Client: The target is a DUF4326 domain-containing protein from Deinococcus: MSNIKIVNVRHWKGEEGWSGIYCGRGRAPHGMEAAGLGNPLKVGQGYTQGEAAAAYLPHLRKRCRTDTHERRTVLALARRYHAGENLALACWCSPKPCHCEAIQADVVGFAGRM

The starting design is a 68-residue minibinder: NEGAIKIIKENRSIVESILRKHGVSFDEAMEQAEEYIDEVFENADSSMSMEDFLTRFALVAIRKMKAQ

Co-folded model of the target and the binder:
Amino acid sequence: MSNIKIVNVRHWKGEEGWSGIYCGRGRAPHGMEAAGLGNPLKVGQGYTQGEAAAAYLPHLRKRCRTDTHERRTVLALARRYHAGENLALACWCSPKPCHCEAIQADVVGFAGRM
Amino acid sequence: NEGAIKIIKENRSIVESILRKHGVSFDEAMEQAEEYIDEVFENADSSMSMEDFLTRFALVAIRKMKAQ
């Protein structure tokens, strides 16, 4: 049985049996796979943290409607999740609301249609 | 904070480069790393990058250590 969870890079050094998927902006910490799914909506450019996290969902949904990096990455993660891989989506702000919630929902959603 | 400490140590050259411009020792900053990390994460958000984290950590360390 596969699992998916959101972790904060602050507290996560790796976990046996789990793939660390870095969902922040830029380069991934060592031992994690960079997803390229960082939230482009910066706090202080008209968004609070909660607004930036909430706005990511429609952004991701829009990107997944066409052949984008985001779609290809989400589908690849969904296939891995469906096949039994445990995925830890790593961000900087969990347990505060974060864009990884949208990523998790889309990965699980795509995996459920497989 | 063990993940954050790991990241700082793995990227020591970046952090130390910033600290050195202000006369701050990396090893001394790491003695108080938990406090500085806690402050960085008070304002962490979903748009942060690793470079943002490293820079903010270094800046907190500079501010705290030079206030002494």
């Amino acid at each position: 049985m596969s699992n998916i969870k959101i972790v904060n890079v602050r507290h996560w050094k790796g976990e046996e049996g789990w793939s660390g998927i870095y969902c922040g902006r830029g380069r991934a910490p060592h031992g994690m796979e960079a997803a390229g799914l960082g939230n482009p909506l910066k706090v202080g450019q008209g968004y609070t943290q909660g607004e930036a996290a909430a706005a990511y969902l429609p952004h991701l949904r829009k990107r997944c409607r066409t052949d984008t990096h985001e779609r290809r990455t989400v589908l690849a993660l969904a296939r891995r999740y469906h096949a039994g891989e445990n995925l830890a989506l790593a961000c900087w702000c969990s347990p505060k609301p974060c864009h990884c919630e949208a990523i998790q929902a889309d990965v699980v959603g795509f995996a459920g249609r497989m | 904070n063990e993940g954050a400490i790991k990241i700082i140590k793995e990227n020591r050259s970046i952090v130390e480069s910033i600290l050195r411009k202000h006369g701050v020792s990396f090893d001394e900053a790491m003695e108080q790393a938990e406090e500085y990390i806690d402050e960085v994460f008070e304002n962490a958000d979903s748009s942060m990058s690793m470079e943002d984290f490293l820079t903010r950590f270094a800046l907190v360390a500079i501010r705290k250590m030079k206030a002494q």

What does the site look like?

Consultant: It is mostly loops. The binder's first helix lies against target residues V9 to K13 and R27 to H30. Its second helix meets the target's R10, W92 and K96, the following loop runs past R25 and V43, and the third helix also rests on W92. All structures and binding outcomes here are computed, not measured.

Client: If we make D38E, in the second helix, do we lose affinity?

Consultant: No, predicted affinity is kept. D38 forms a salt bridge with target R10, which the longer glutamate only grazes. New contacts elsewhere, including a salt bridge from binder E2 to target K13, may compensate. The starting design stays.

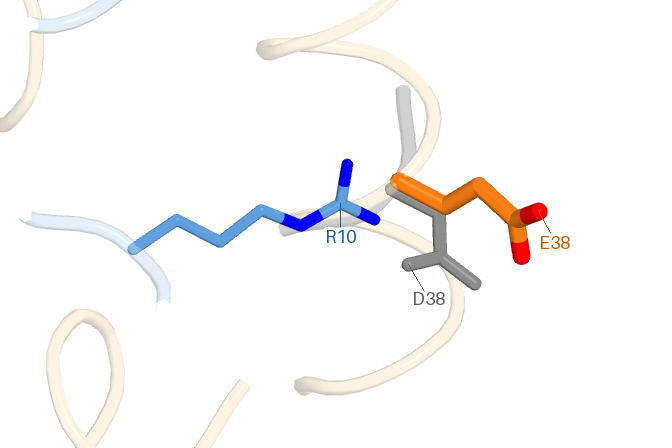
D38E beside target R10, with the old side chain gray, the new one orange and the target blue. These views use one predicted model apiece and draw its polar contacts as dashes; the text counts only contacts that most of the models share.

Client: Could K6A/E31Q, in the first and second helices, boost binding?

Consultant: No, binding is expected to stay level. Alanine keeps K6's contact with target K13 but drops its hydrogen bond to the H30 backbone, so that bond seems dispensable. Binder position 31 has no lasting contact either way. Neither mutation is kept.

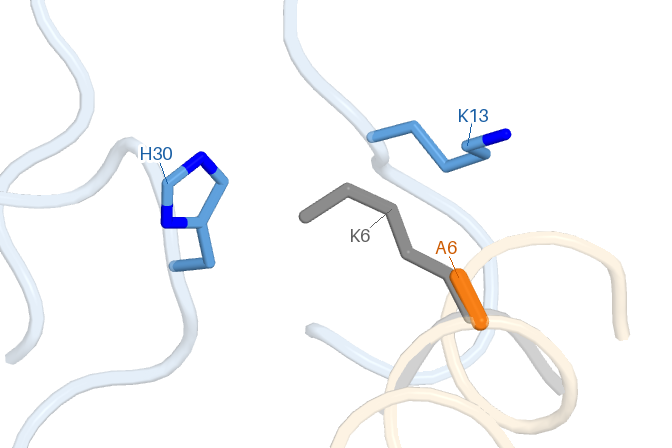
K6A with target K13 and H30.

Client: Will A44T, in the loop, let the binder engage the target more strongly?

Consultant: No, about as strongly in the model. Threonine retains the backbone hydrogen bond to target K96 and adds side-chain bonds to K96 and the W92 backbone. Binder M48 loses its own bond to W92, perhaps cancelling the gain. A44 stays.

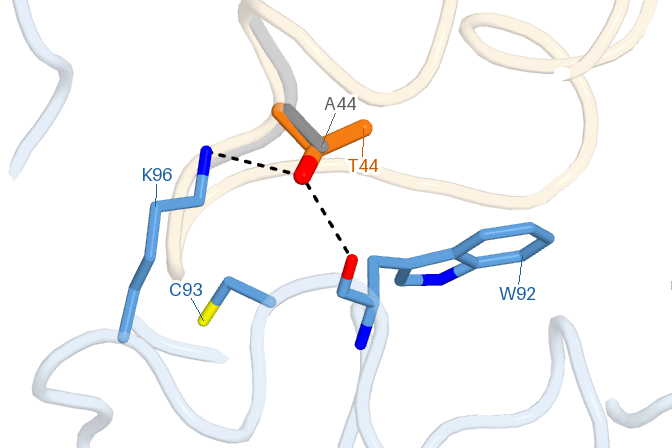
A44T among target W92, C93 and K96.

Client: Compared with the best design so far, does G3P in the first helix improve binding?

Consultant: Yes, predicted binding improves. Glycine offers a backbone hydrogen bond to target R10, whereas proline nestles against R10, H11, W12 and K13. The ring's added surface and rigidity probably outweigh the backbone bonds lost here and at binder N1 and A4. G3P is carried forward.

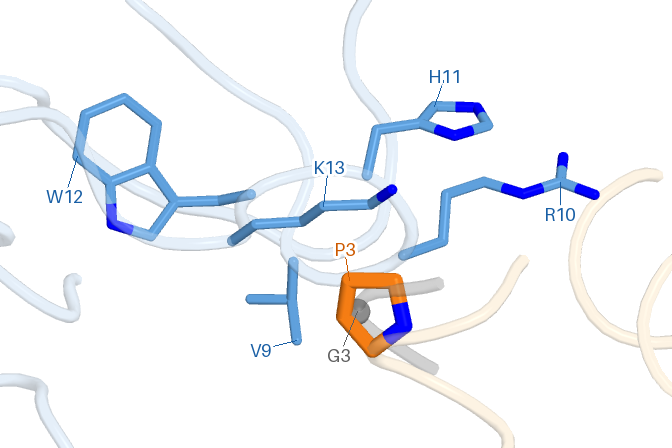
G3P beside target residues V9 to K13.

Client: If we add D45P in the loop, do we lose affinity?

Consultant: Yes, computed affinity falls. Either residue touches target V43, but neighbouring binder A44 loses its contact with target C93 and its hydrogen bond to K96. Proline may constrain this loop unfavorably, so D45 stays.

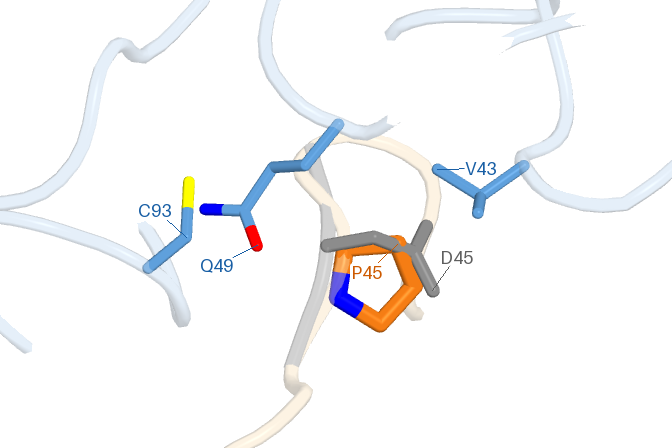
D45P with target V43, Q49 and C93.

Client: Could E31Q/S49T, in the second helix and the loop, boost binding?

Consultant: Yes, a boost is predicted. Position 31 still has no steady contact, and threonine leans on target R25 as serine does. Nearby, binder S46 trades a hydrogen bond with target N39 for one with Q49, and binder S47 gains one to the target's V43 backbone. The loop may sit better, though neither mutation can be credited alone. Both are kept.

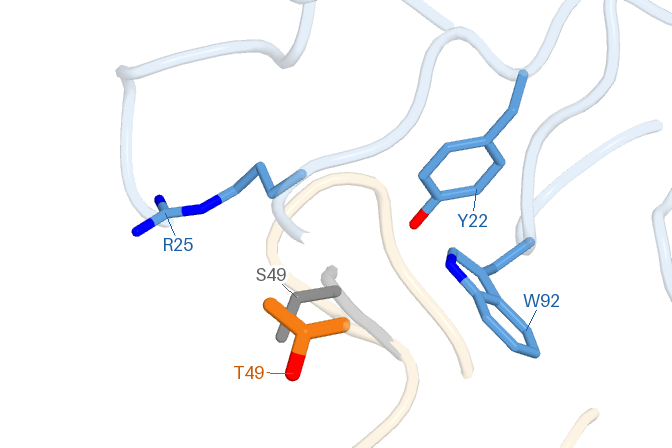
S49T near target Y22, R25 and W92.

Client: Will E10T/S46N, in the first helix and the loop, give a stronger hold?

Consultant: No, the modelled hold is weaker. Threonine gives up E10's glancing contact with target H30. Asparagine swaps serine's side-chain bond to target Q49 for bonds to the L41 and V43 backbones, while binder S47 and M48 lose theirs to V43 and W92. A disturbed loop is plausible, but either mutation could be responsible. Both are dropped.

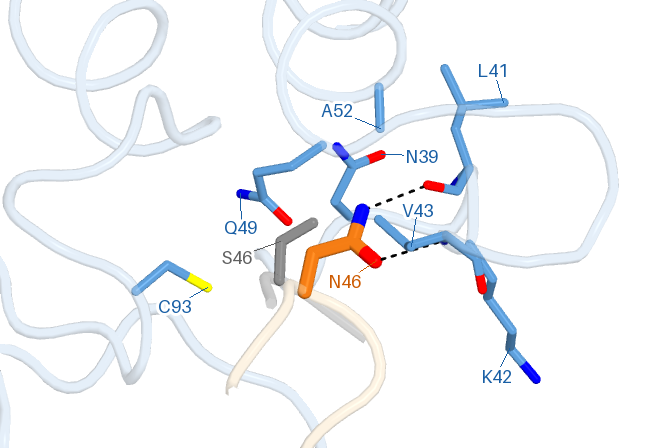
S46N with target residues including L41, V43 and Q49.

Client: Against the best design so far, does F41Y/T49M, in the second helix and the loop, bind better?

Consultant: No, predicted binding declines sharply. Tyrosine meets target N8, R10 and W92 just as phenylalanine does, and methionine remains against R25. The contacts don't explain the drop, and the variant is set aside.

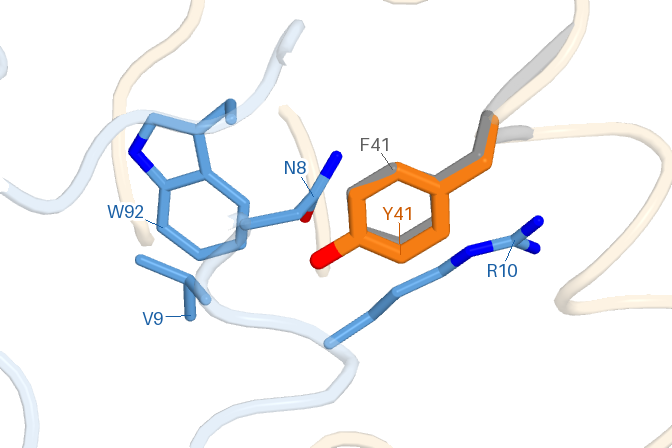
F41Y among target N8, V9, R10 and W92.

Client: Does S46G in the loop cost us affinity?

Consultant: Yes, affinity is predicted to fall. Glycine keeps the backbone bond to target Q49 but lacks the hydroxyl that also bonds to it, and binder S47 loses its bond to target V43. Extra flexibility may hurt too. S46 stays.

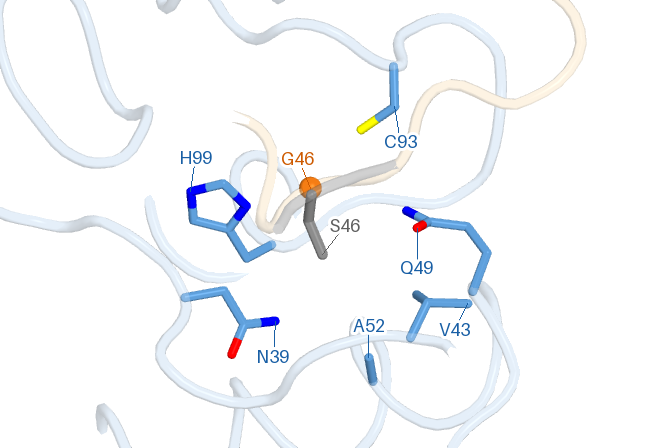
S46G with target residues including V43 and Q49.

Client: Could E51K, in the third helix, strengthen binding?

Consultant: No, modelled binding stays level. Glutamate forms a salt bridge with target R27, while the positively charged lysine finds no steady partner. That bridge apparently adds little, as is common near solvent. The mutation is not kept.

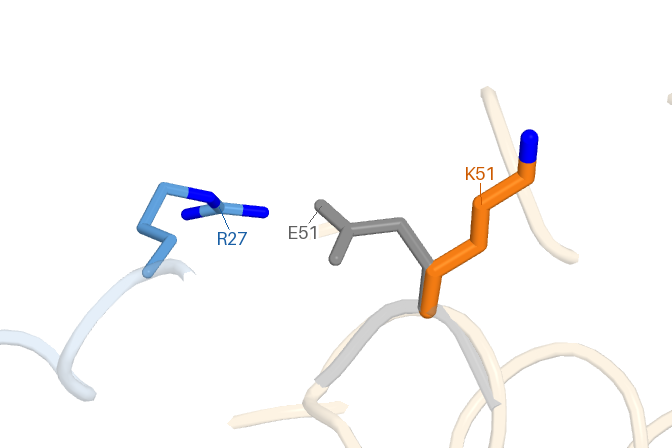
E51K beside target R27.

Client: Will M50K, in the same helix, let the binder engage more strongly?

Consultant: No, far less strongly, by prediction. Methionine lies against target R27, P29 and W92. Lysine instead reaches the target's Q45, G46, Y47 and E51, and the binder's N11 and E51 both let go of R27. A charge is probably unwelcome against the proline and tryptophan rings, shifting the pose. M50 stays.

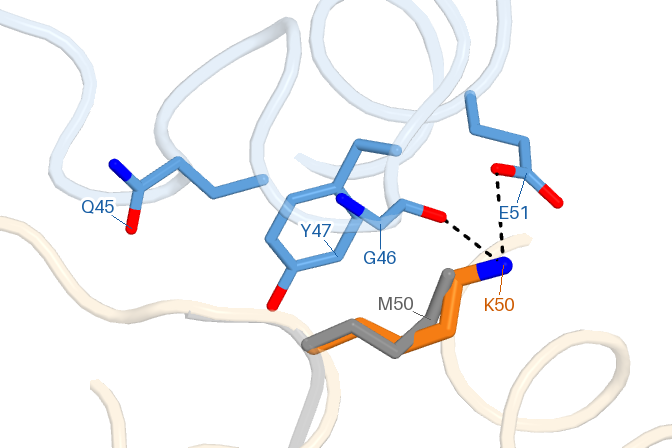
M50K, with the old binder laid onto the new pose, near target Q45, G46, Y47 and E51.

Client: Does P3M, in the first helix, improve on the best design so far?

Consultant: No, computed binding declines. Methionine touches target V9 and W12, giving up proline's contacts with R10, H11 and K13. A compact ring seems to suit this stretch better than a flexible chain, so P3 remains.

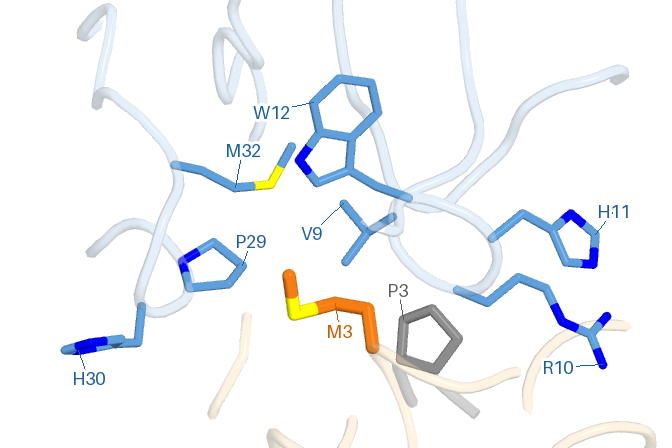
P3M with target residues including V9, R10, H11 and W12.

Client: If we make the loop mutation T49M alone, do we lose affinity?

Consultant: No, predicted affinity holds. Both side chains rest on target R25, and T49 stays. This points to F41Y, alone or in combination, as the cause of the earlier sharp drop, perhaps because its hydroxyl is poorly accommodated.

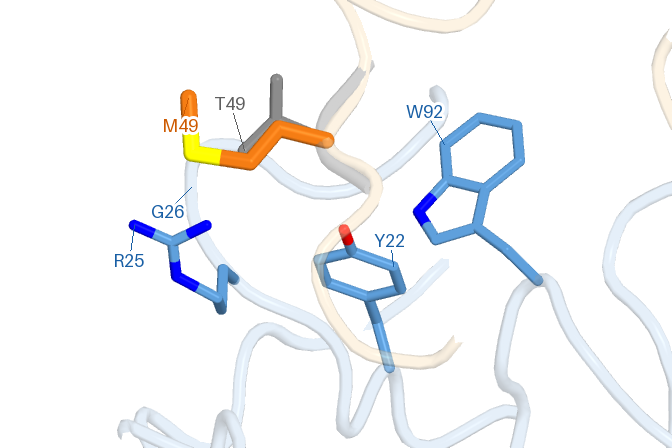
T49M near target Y22, R25, G26 and W92.

Client: Could F41Q, in the second helix, boost binding?

Consultant: No, it is expected to reduce binding. Glutamine still touches target R10 and hydrogen-bonds to the W92 backbone, but the ring's packing against N8 and W92 disappears, as does binder M48's bond to W92. Together with the tyrosine result, this suggests a preference for a wholly nonpolar ring. F41 stays.

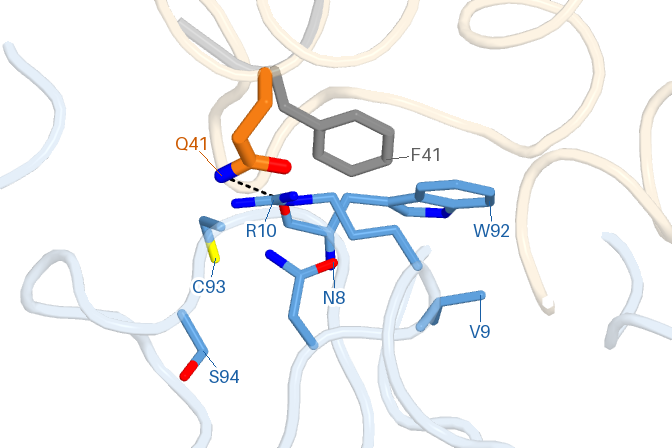
F41Q with target residues including N8, R10 and W92.

Client: Will I37Y, also in the second helix, make the binder engage more strongly?

Consultant: Yes, more strongly in the model. Both residues only brush target R10, so the effect may be indirect. Binder F41 gains contact with target V9, and binder A44 with W92, while the binder's N1 and A4 lose theirs with R10. The larger ring may subtly reseat the helices. I37Y is carried forward.

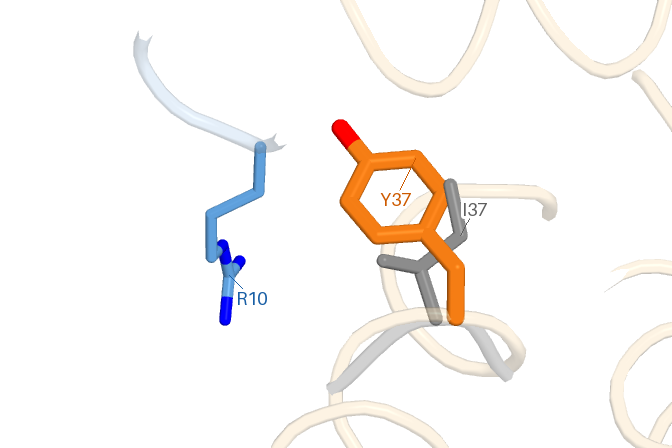
I37Y beside target R10.

Client: Compared with the best design so far, does E42D in that helix improve binding?

Consultant: No, predicted binding is on a par. Either residue bonds to target K96 through its own backbone, which probably makes side-chain length unimportant. E42 stays.

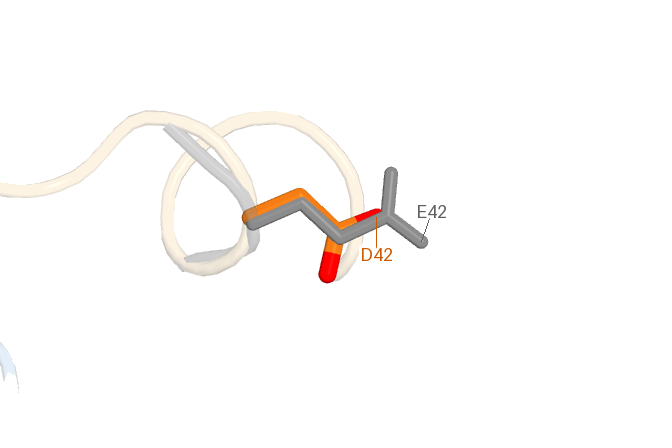
E42D, with no target residue close enough to be drawn.

Client: Which design comes out best overall?

Consultant: The one carrying G3P/E31Q/I37Y/S49T. It is predicted to bind far better than the start, and its interface is modelled with confidence. Its sequence is: NEPAIKIIKENRSIVESILRKHGVSFDEAMQQAEEYYDEVFENADSSMTMEDFLTRFALVAIRKMKAQ

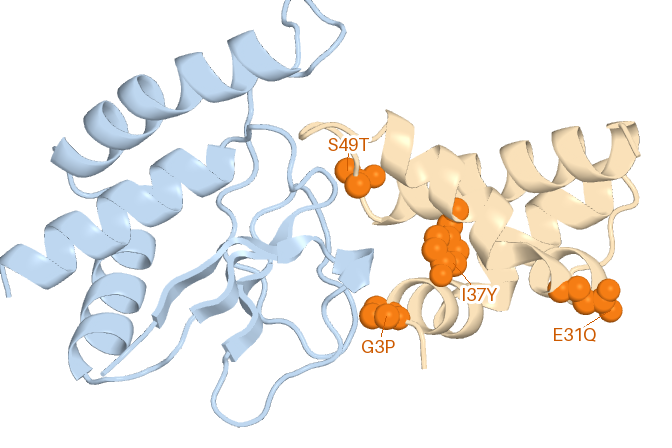
The final complex, with the target pale blue, the binder pale orange and side chains that differ from the start as orange spheres.

Client: What does this target want from a binder?

Consultant: The predictions favor nonpolar side chains around target W92, supplied by binder F41, M48, M50 and F53, of which only F41 and M50 are varied here. They favor proline at binder position 3, against target R10 to K13, and tyrosine at 37. In the binder's loop they favor serine at 46, hydrogen-bonded to target Q49, an arrangement that appears with E31Q/S49T.

They argue against glutamine, and probably tyrosine, at binder position 41, lysine at 50, methionine at 3, proline at 45, and glycine or possibly asparagine at 46. The salt bridges from binder D38 and E51 can each be lost with little predicted change, so close packing and a well-seated loop appear to matter more than pairing charges.